The starting design was a 90-residue minibinder against [ribosomal protein bS18]-alanine N-acetyltransferase from Oxalobacteraceae. All structures and binding outcomes described here were computed, not measured.

Target: MTPADAAALEAAVLARLGVLQLAPMTVDDVDAVVEIENAVYSHPWTRGNFLDSLYSGYQARTLRDEHGQLLGYFLVMLAVDEAHLLNISVAQAHQHQGLGRLLLLHASSGARKLGMRRMLLEVRESNSHAFKVYQQYGFTEIGRRKNYYPAVNNAREGAIVMSLPL

Starting design: MKVYLNEELRERLVRKLKERGNPAANPLERVFGKVGIEDVDMYAVFPSEEVAVLVISPKGEETEILISGEAVEILREILEKELGKKVEVN

Folding the sequences together gives this model.
């Protein structure tokens, strides 16, 4: 995404929502985060997963509106010179309105400021929508992992591994 | 370009936003009133003509408040008067 594209995205989202707050996730946020997580995913992270992530020092941030309502969040693990986007989520009522790309922008920009050279993520092979969103943002497929994700009936689903240069 | 906001500039911003009935006033007042925020911990950047980001980093972790529209114009006017020059887009 170019600087001009990033500015246009931010302006469009803010024209609709007014004020946005991007802040470090804390333990006090976790109940609201888990509520969204459970509503959005068939195989959500647990409360313990979020708490463990915070205690491990992952780069976790929340996005809230002017009233303090949680709109979305992301978690990034830094490893040497790579940033791993572990979770990125938008509250169901606010999806498809540019917030996912806004969160990607801030996750990738934050990782770049911390000296990371690229951002990595995994996405379910069946999740064509998310794959297109990441591809349009500038991620490229670099590999696949077999049987990475749980699926129905004790089955497993593969993952597409994607990379974004920072 | 980072433009630092001391306590007086923060108070002036909130006051002007309240005078206009701008919805950014209350969230900004809440954030500016938090304990432990020093003048050196808060600055504004302008990624475009339409968007400003207020960065608040007490004790190293950054909270970003993103604003647009009238609130950006008010902020820019306050800062340009204080600096005596235009604030550049970065």

The binder's third strand lay along a target strand, with binder E64 and L66 making backbone hydrogen bonds to target L22 and L20. At one end, binder V51, L66 and S68 gathered around L14 on a target helix. At the other, binder E61 and T63 rested on target P24 and A23, and the backbone of binder E62 hydrogen-bonded to target R61. P27, on the binder's second helix, touched target E66.

Each variant was made from the best design so far, called the reference, and compared with it.

## Variant 1: V51->I

V51->I scored below the reference and was dropped. Valine in this binder loop had nestled against target E10, A11 and L14, while isoleucine reached only E10 and A11. The larger side chain probably fitted less well against the helix.

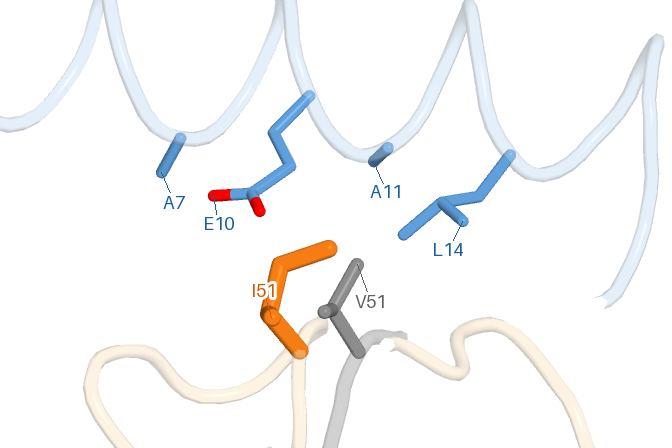
Binder V51->I near target E10, A11 and L14, with the old side chain in gray, the new one in orange and target residues in blue. The close-ups each come from a single predicted structure, whose polar contacts are dashed; the description keeps to bonds found in a majority of the models.

## Variant 2: A24->N, E61->I, L66->A

Together, A24->N, E61->I and L66->A were computed to be strongly unfavorable and were discarded. No reliable binding pose emerged. Binder A24 had grazed target V19, E61 had rested on target P24, and L66 had covered target L14 and L20. Shrinking that leucine would remove hydrophobic packing, a plausible cause, though no mutation was tested alone.

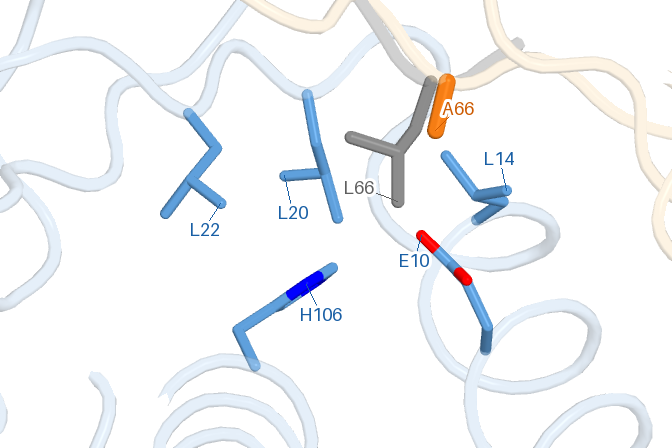
Binder L66->A near target L14, L20, L22 and H106.

## Variant 3: T63->M

With T63->M, the design scored below the reference, so threonine stayed. Methionine kept the contact with target A23 and added Q21, while binder L28 met target V19. These gains did not explain the result. Threonine's branched side chain may suit a strand better than flexible methionine does.

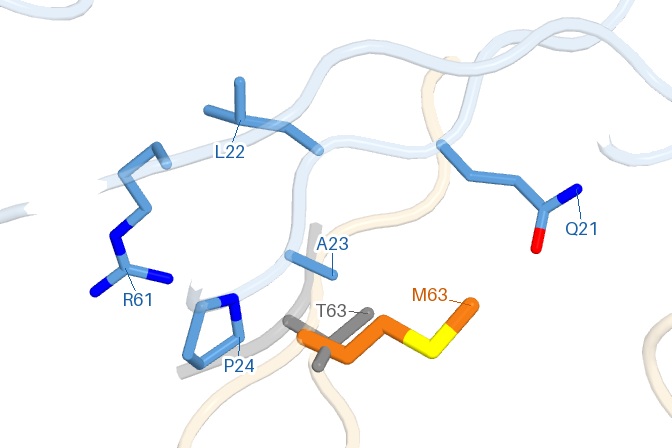
Binder T63->M beside target Q21, L22, A23 and P24.

## Variant 4: A24->G, P27->W, I67->R

The combination of A24->G, P27->W and I67->R scored far below the reference and was set aside. The model could not place it with confidence. Binder A24 had brushed target V19, P27 had touched target E66, and I67 had skimmed target L14, G18 and V19. Glycine can loosen a helix, tryptophan adds bulk, and arginine brought charge to a nonpolar patch, but their effects could not be separated.

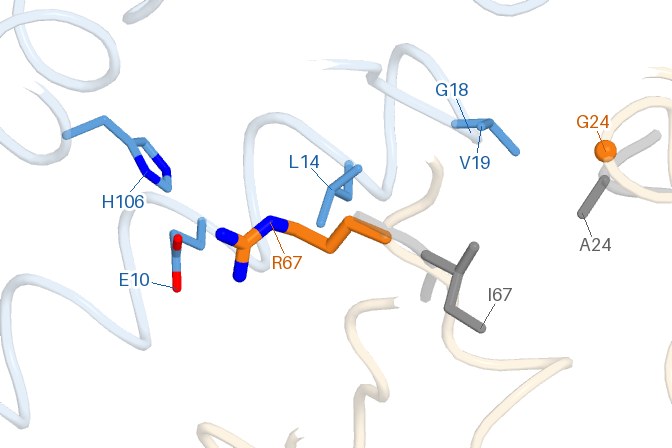
Binder I67->R and A24->G overlaid on the reference pose, near target L14, G18 and V19.

## Variant 5: S68->V

S68->V was computed to be highly unfavorable and was not kept. Binder S68 had sat against target L14 and hydrogen-bonded to its backbone, and with valine no dependable pose remained. Valine is bulkier and lacks a hydroxyl, which suggested that this spot needs a small hydrogen-bonding side chain.

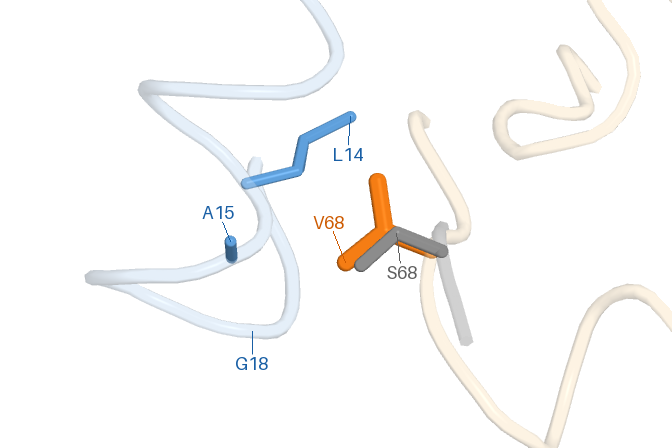
Binder S68->V overlaid on the reference pose, near target L14, A15 and G18.

## Variant 6: E11->K

E11->K scored above the reference and replaced it. Neither residue at this position in the binder's first helix made lasting contact with the target. The charge reversal may have acted through the binder's own fold or through longer-range electrostatics.

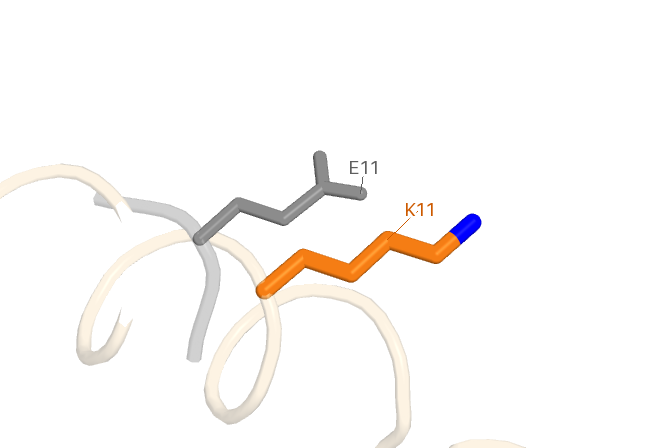
Binder E11->K, with no target residue close enough to draw.

## Variant 7: P23->H, V31->T, E62->Y

P23->H, V31->T and E62->Y together fell far below the reference in score and were discarded. Their pose was too uncertain to interpret. In the reference, binder P23 leaned on target E66, V31 grazed target Q21, and the E62 backbone bonded to target R61. Tyrosine could in principle keep that bond, but it removed a negative charge near the arginine. Any of the three mutations could have contributed.

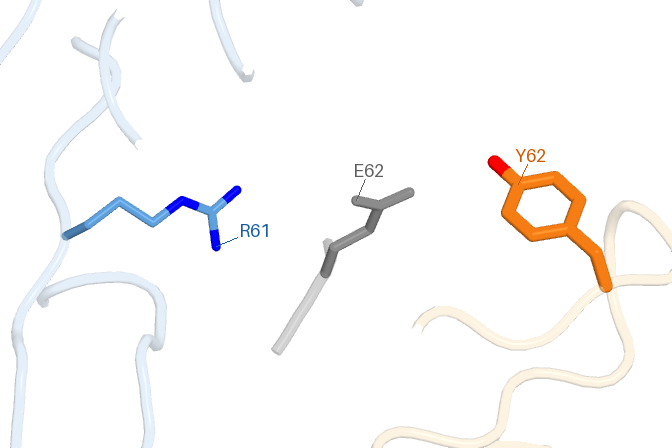
Binder E62->Y overlaid on the reference pose, beside target R61.

## Variant 8: I67->M

I67->M was computed to be favorable and joined K11 in the reference. Like isoleucine, methionine only skimmed target L14, G18 and V19. The gains lay elsewhere: binder N26 hydrogen-bonded to the backbone of target E66, and binder S68 formed a backbone-to-backbone bond with target G18. The unbranched side chain may have let the end of the strand settle closer.

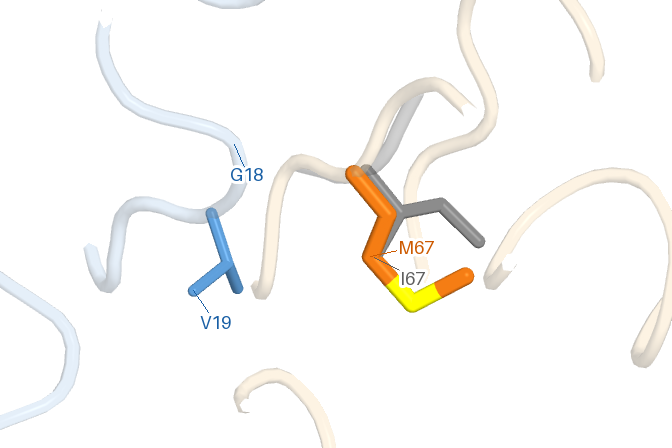
Binder I67->M beside target G18 and V19.

## Variant 9: K16->L

The K16->L variant scored below the reference, and lysine was retained. Neither side chain engaged the target from the binder's first helix, yet the bond from binder N26 to target E66 disappeared. The effect was presumably indirect, perhaps a shift in how the binder's helices sat.

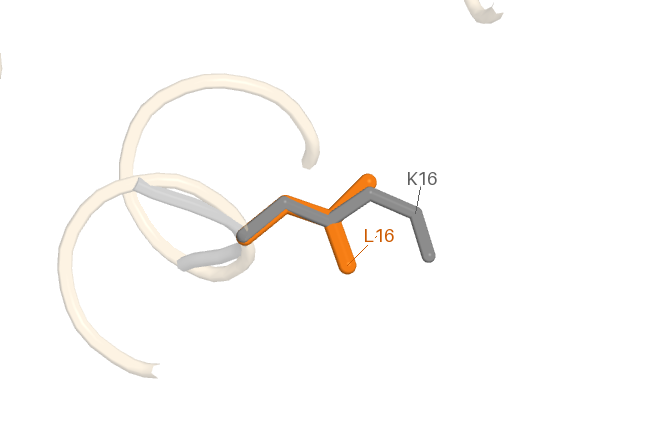
Binder K16->L, with no target residue close enough to draw.

## Variant 10: G36->S, P58->D, K81->E

G36->S, P58->D and K81->E were jointly computed to be favorable, and all three were carried forward. They lay in a binder loop, the second strand and the third helix, respectively, without steady target contact before or after. Binder E64 regained side-chain packing against target L22, while binder A24 eased away from target V19. A small adjustment of the fold was possible, but no single mutation could be credited.

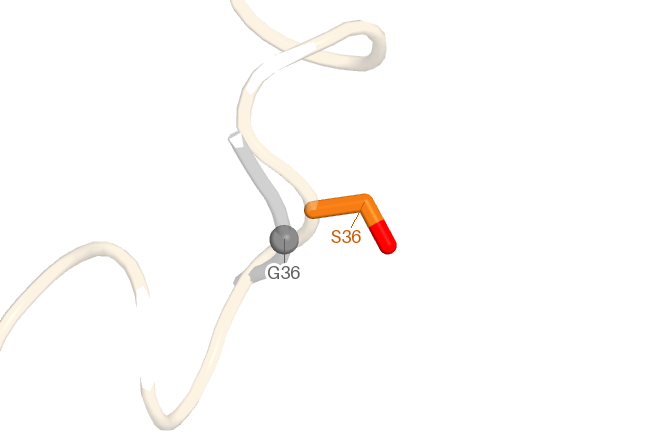
Binder G36->S, with no target residue close enough to draw.

## Variant 11: P47->Y, V51->K, L66->V

A variant carrying P47->Y, V51->K and L66->V scored far below the reference and was dropped. Binder position 47 traded a glancing contact with target E10 for one with K113. Binder K51 formed a salt bridge with target E10 but lost A11 and L14. Binder V66 kept the backbone bond to target L20 and the contact with L14, but its side chain no longer reached L20 or H106, as leucine's did in the reference. Binder S68 also lost its bonds to target L14 and G18. The salt bridge apparently could not offset these combined losses.

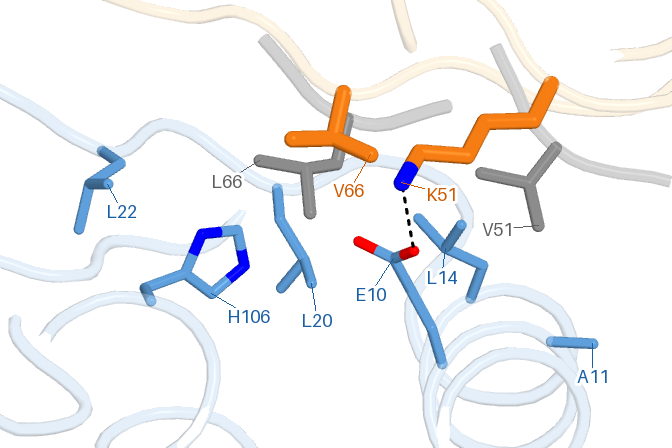
Binder L66->V and V51->K among target E10, A11, L14, L20 and H106.

## Variant 12: S68->F

S68->F was computed to be strongly unfavorable, and serine stayed. Binder S68 had bonded to the backbones of target L14 and G18, whereas phenylalanine yielded no trustworthy pose. As with valine, a larger side chain without a hydroxyl seemed ill suited to the end of the target helix.

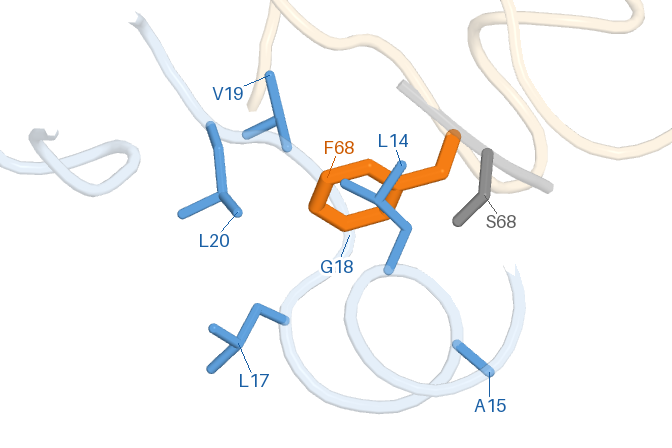
Binder S68->F overlaid on the reference pose, near target L14, A15 and G18.

## Variant 13: A24->S

A24->S scored about level with the reference and was not adopted. Serine, in the binder's second helix, pressed more fully against target V19 than alanine had. Either small side chain appeared acceptable.

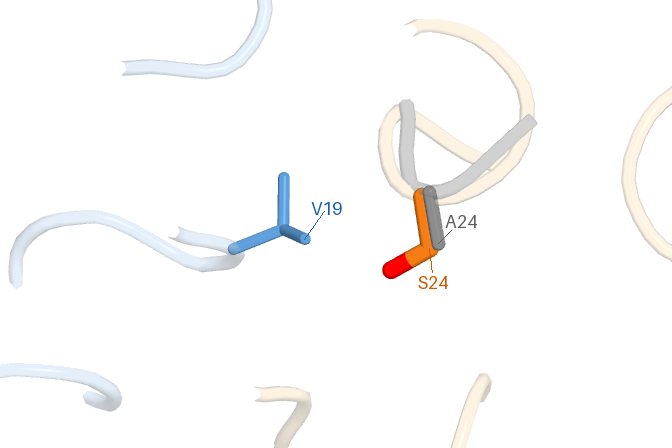
Binder A24->S beside target V19.

## Variant 14: E50->V

E50->V was computed to be roughly neutral, leaving the reference unchanged. Both residues only brushed target A11, so this binder loop position probably offered too little contact for its chemistry to matter.

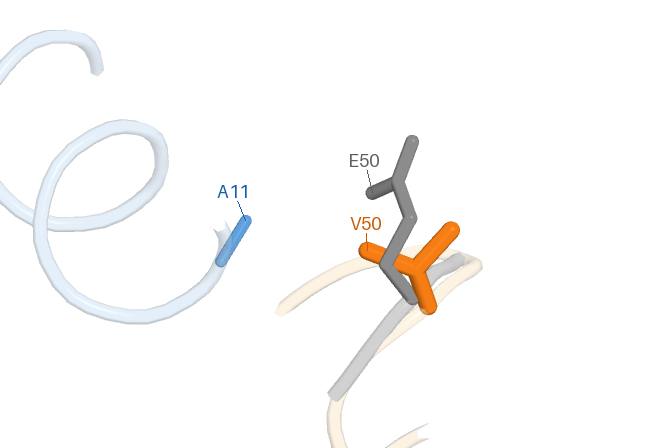
Binder E50->V beside target A11.

## Variant 15: K11->E, A24->N, S68->F

K11->E, A24->N and S68->F scored far below the reference and were discarded. No credible pose was found. Binder position 11, away from the interface, reverted to its less favorable glutamate, and asparagine replaced the alanine near target V19. S68->F alone had already cost this reference its pose, so it could account for the outcome, leaving the effect of A24->N unresolved.

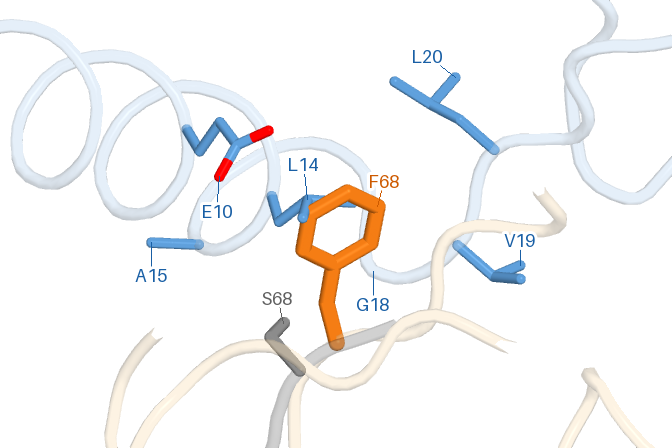
Binder S68->F overlaid on the reference pose, near target L14, G18 and V19.

## The final design

Variant 10 was the best design, carrying E11->K, G36->S, P58->D, I67->M and K81->E. It scored far above the start, with a confidently predicted interface.

Final design: MKVYLNEELRKRLVRKLKERGNPAANPLERVFGKVSIEDVDMYAVFPSEEVAVLVISDKGEETEILMSGEAVEILREILEEELGKKVEVN

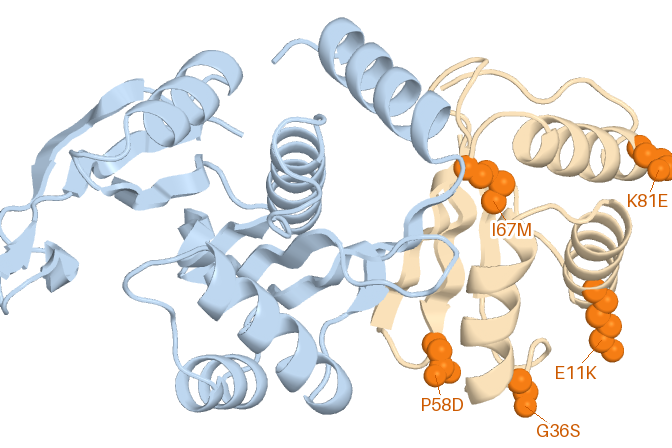
The final complex, with the target in pale blue, the binder in pale orange and side chains that differ from the start as orange spheres.

The predictions favored a binder strand paired with the target's, through backbone bonds from binder E64, L66 and S68 to target L22, L20 and G18. Around target L14, they favored a compact hydrophobic valine at binder position 51, a leucine at 66 long enough to reach target L20 and H106, and a small, hydrogen-bonding serine at 68. Threonine was preferred to methionine at 63, against target Q21 and A23, and methionine to isoleucine at 67.

The binder's second helix supplied further contacts: P23 and N26 met target E66, P27 lay against target Q21, and R30 hydrogen-bonded to Q21 and the backbones of target D65 and E66. These residues, like binder E61 and E62, were never varied alone, so their side-chain needs remained uncertain.

The predictions argued against larger nonpolar residues at binder position 68, isoleucine at 51, leucine at 16 and, less conclusively, shortening L66. The favorable changes left the main contact residues intact and lay beside or away from the interface.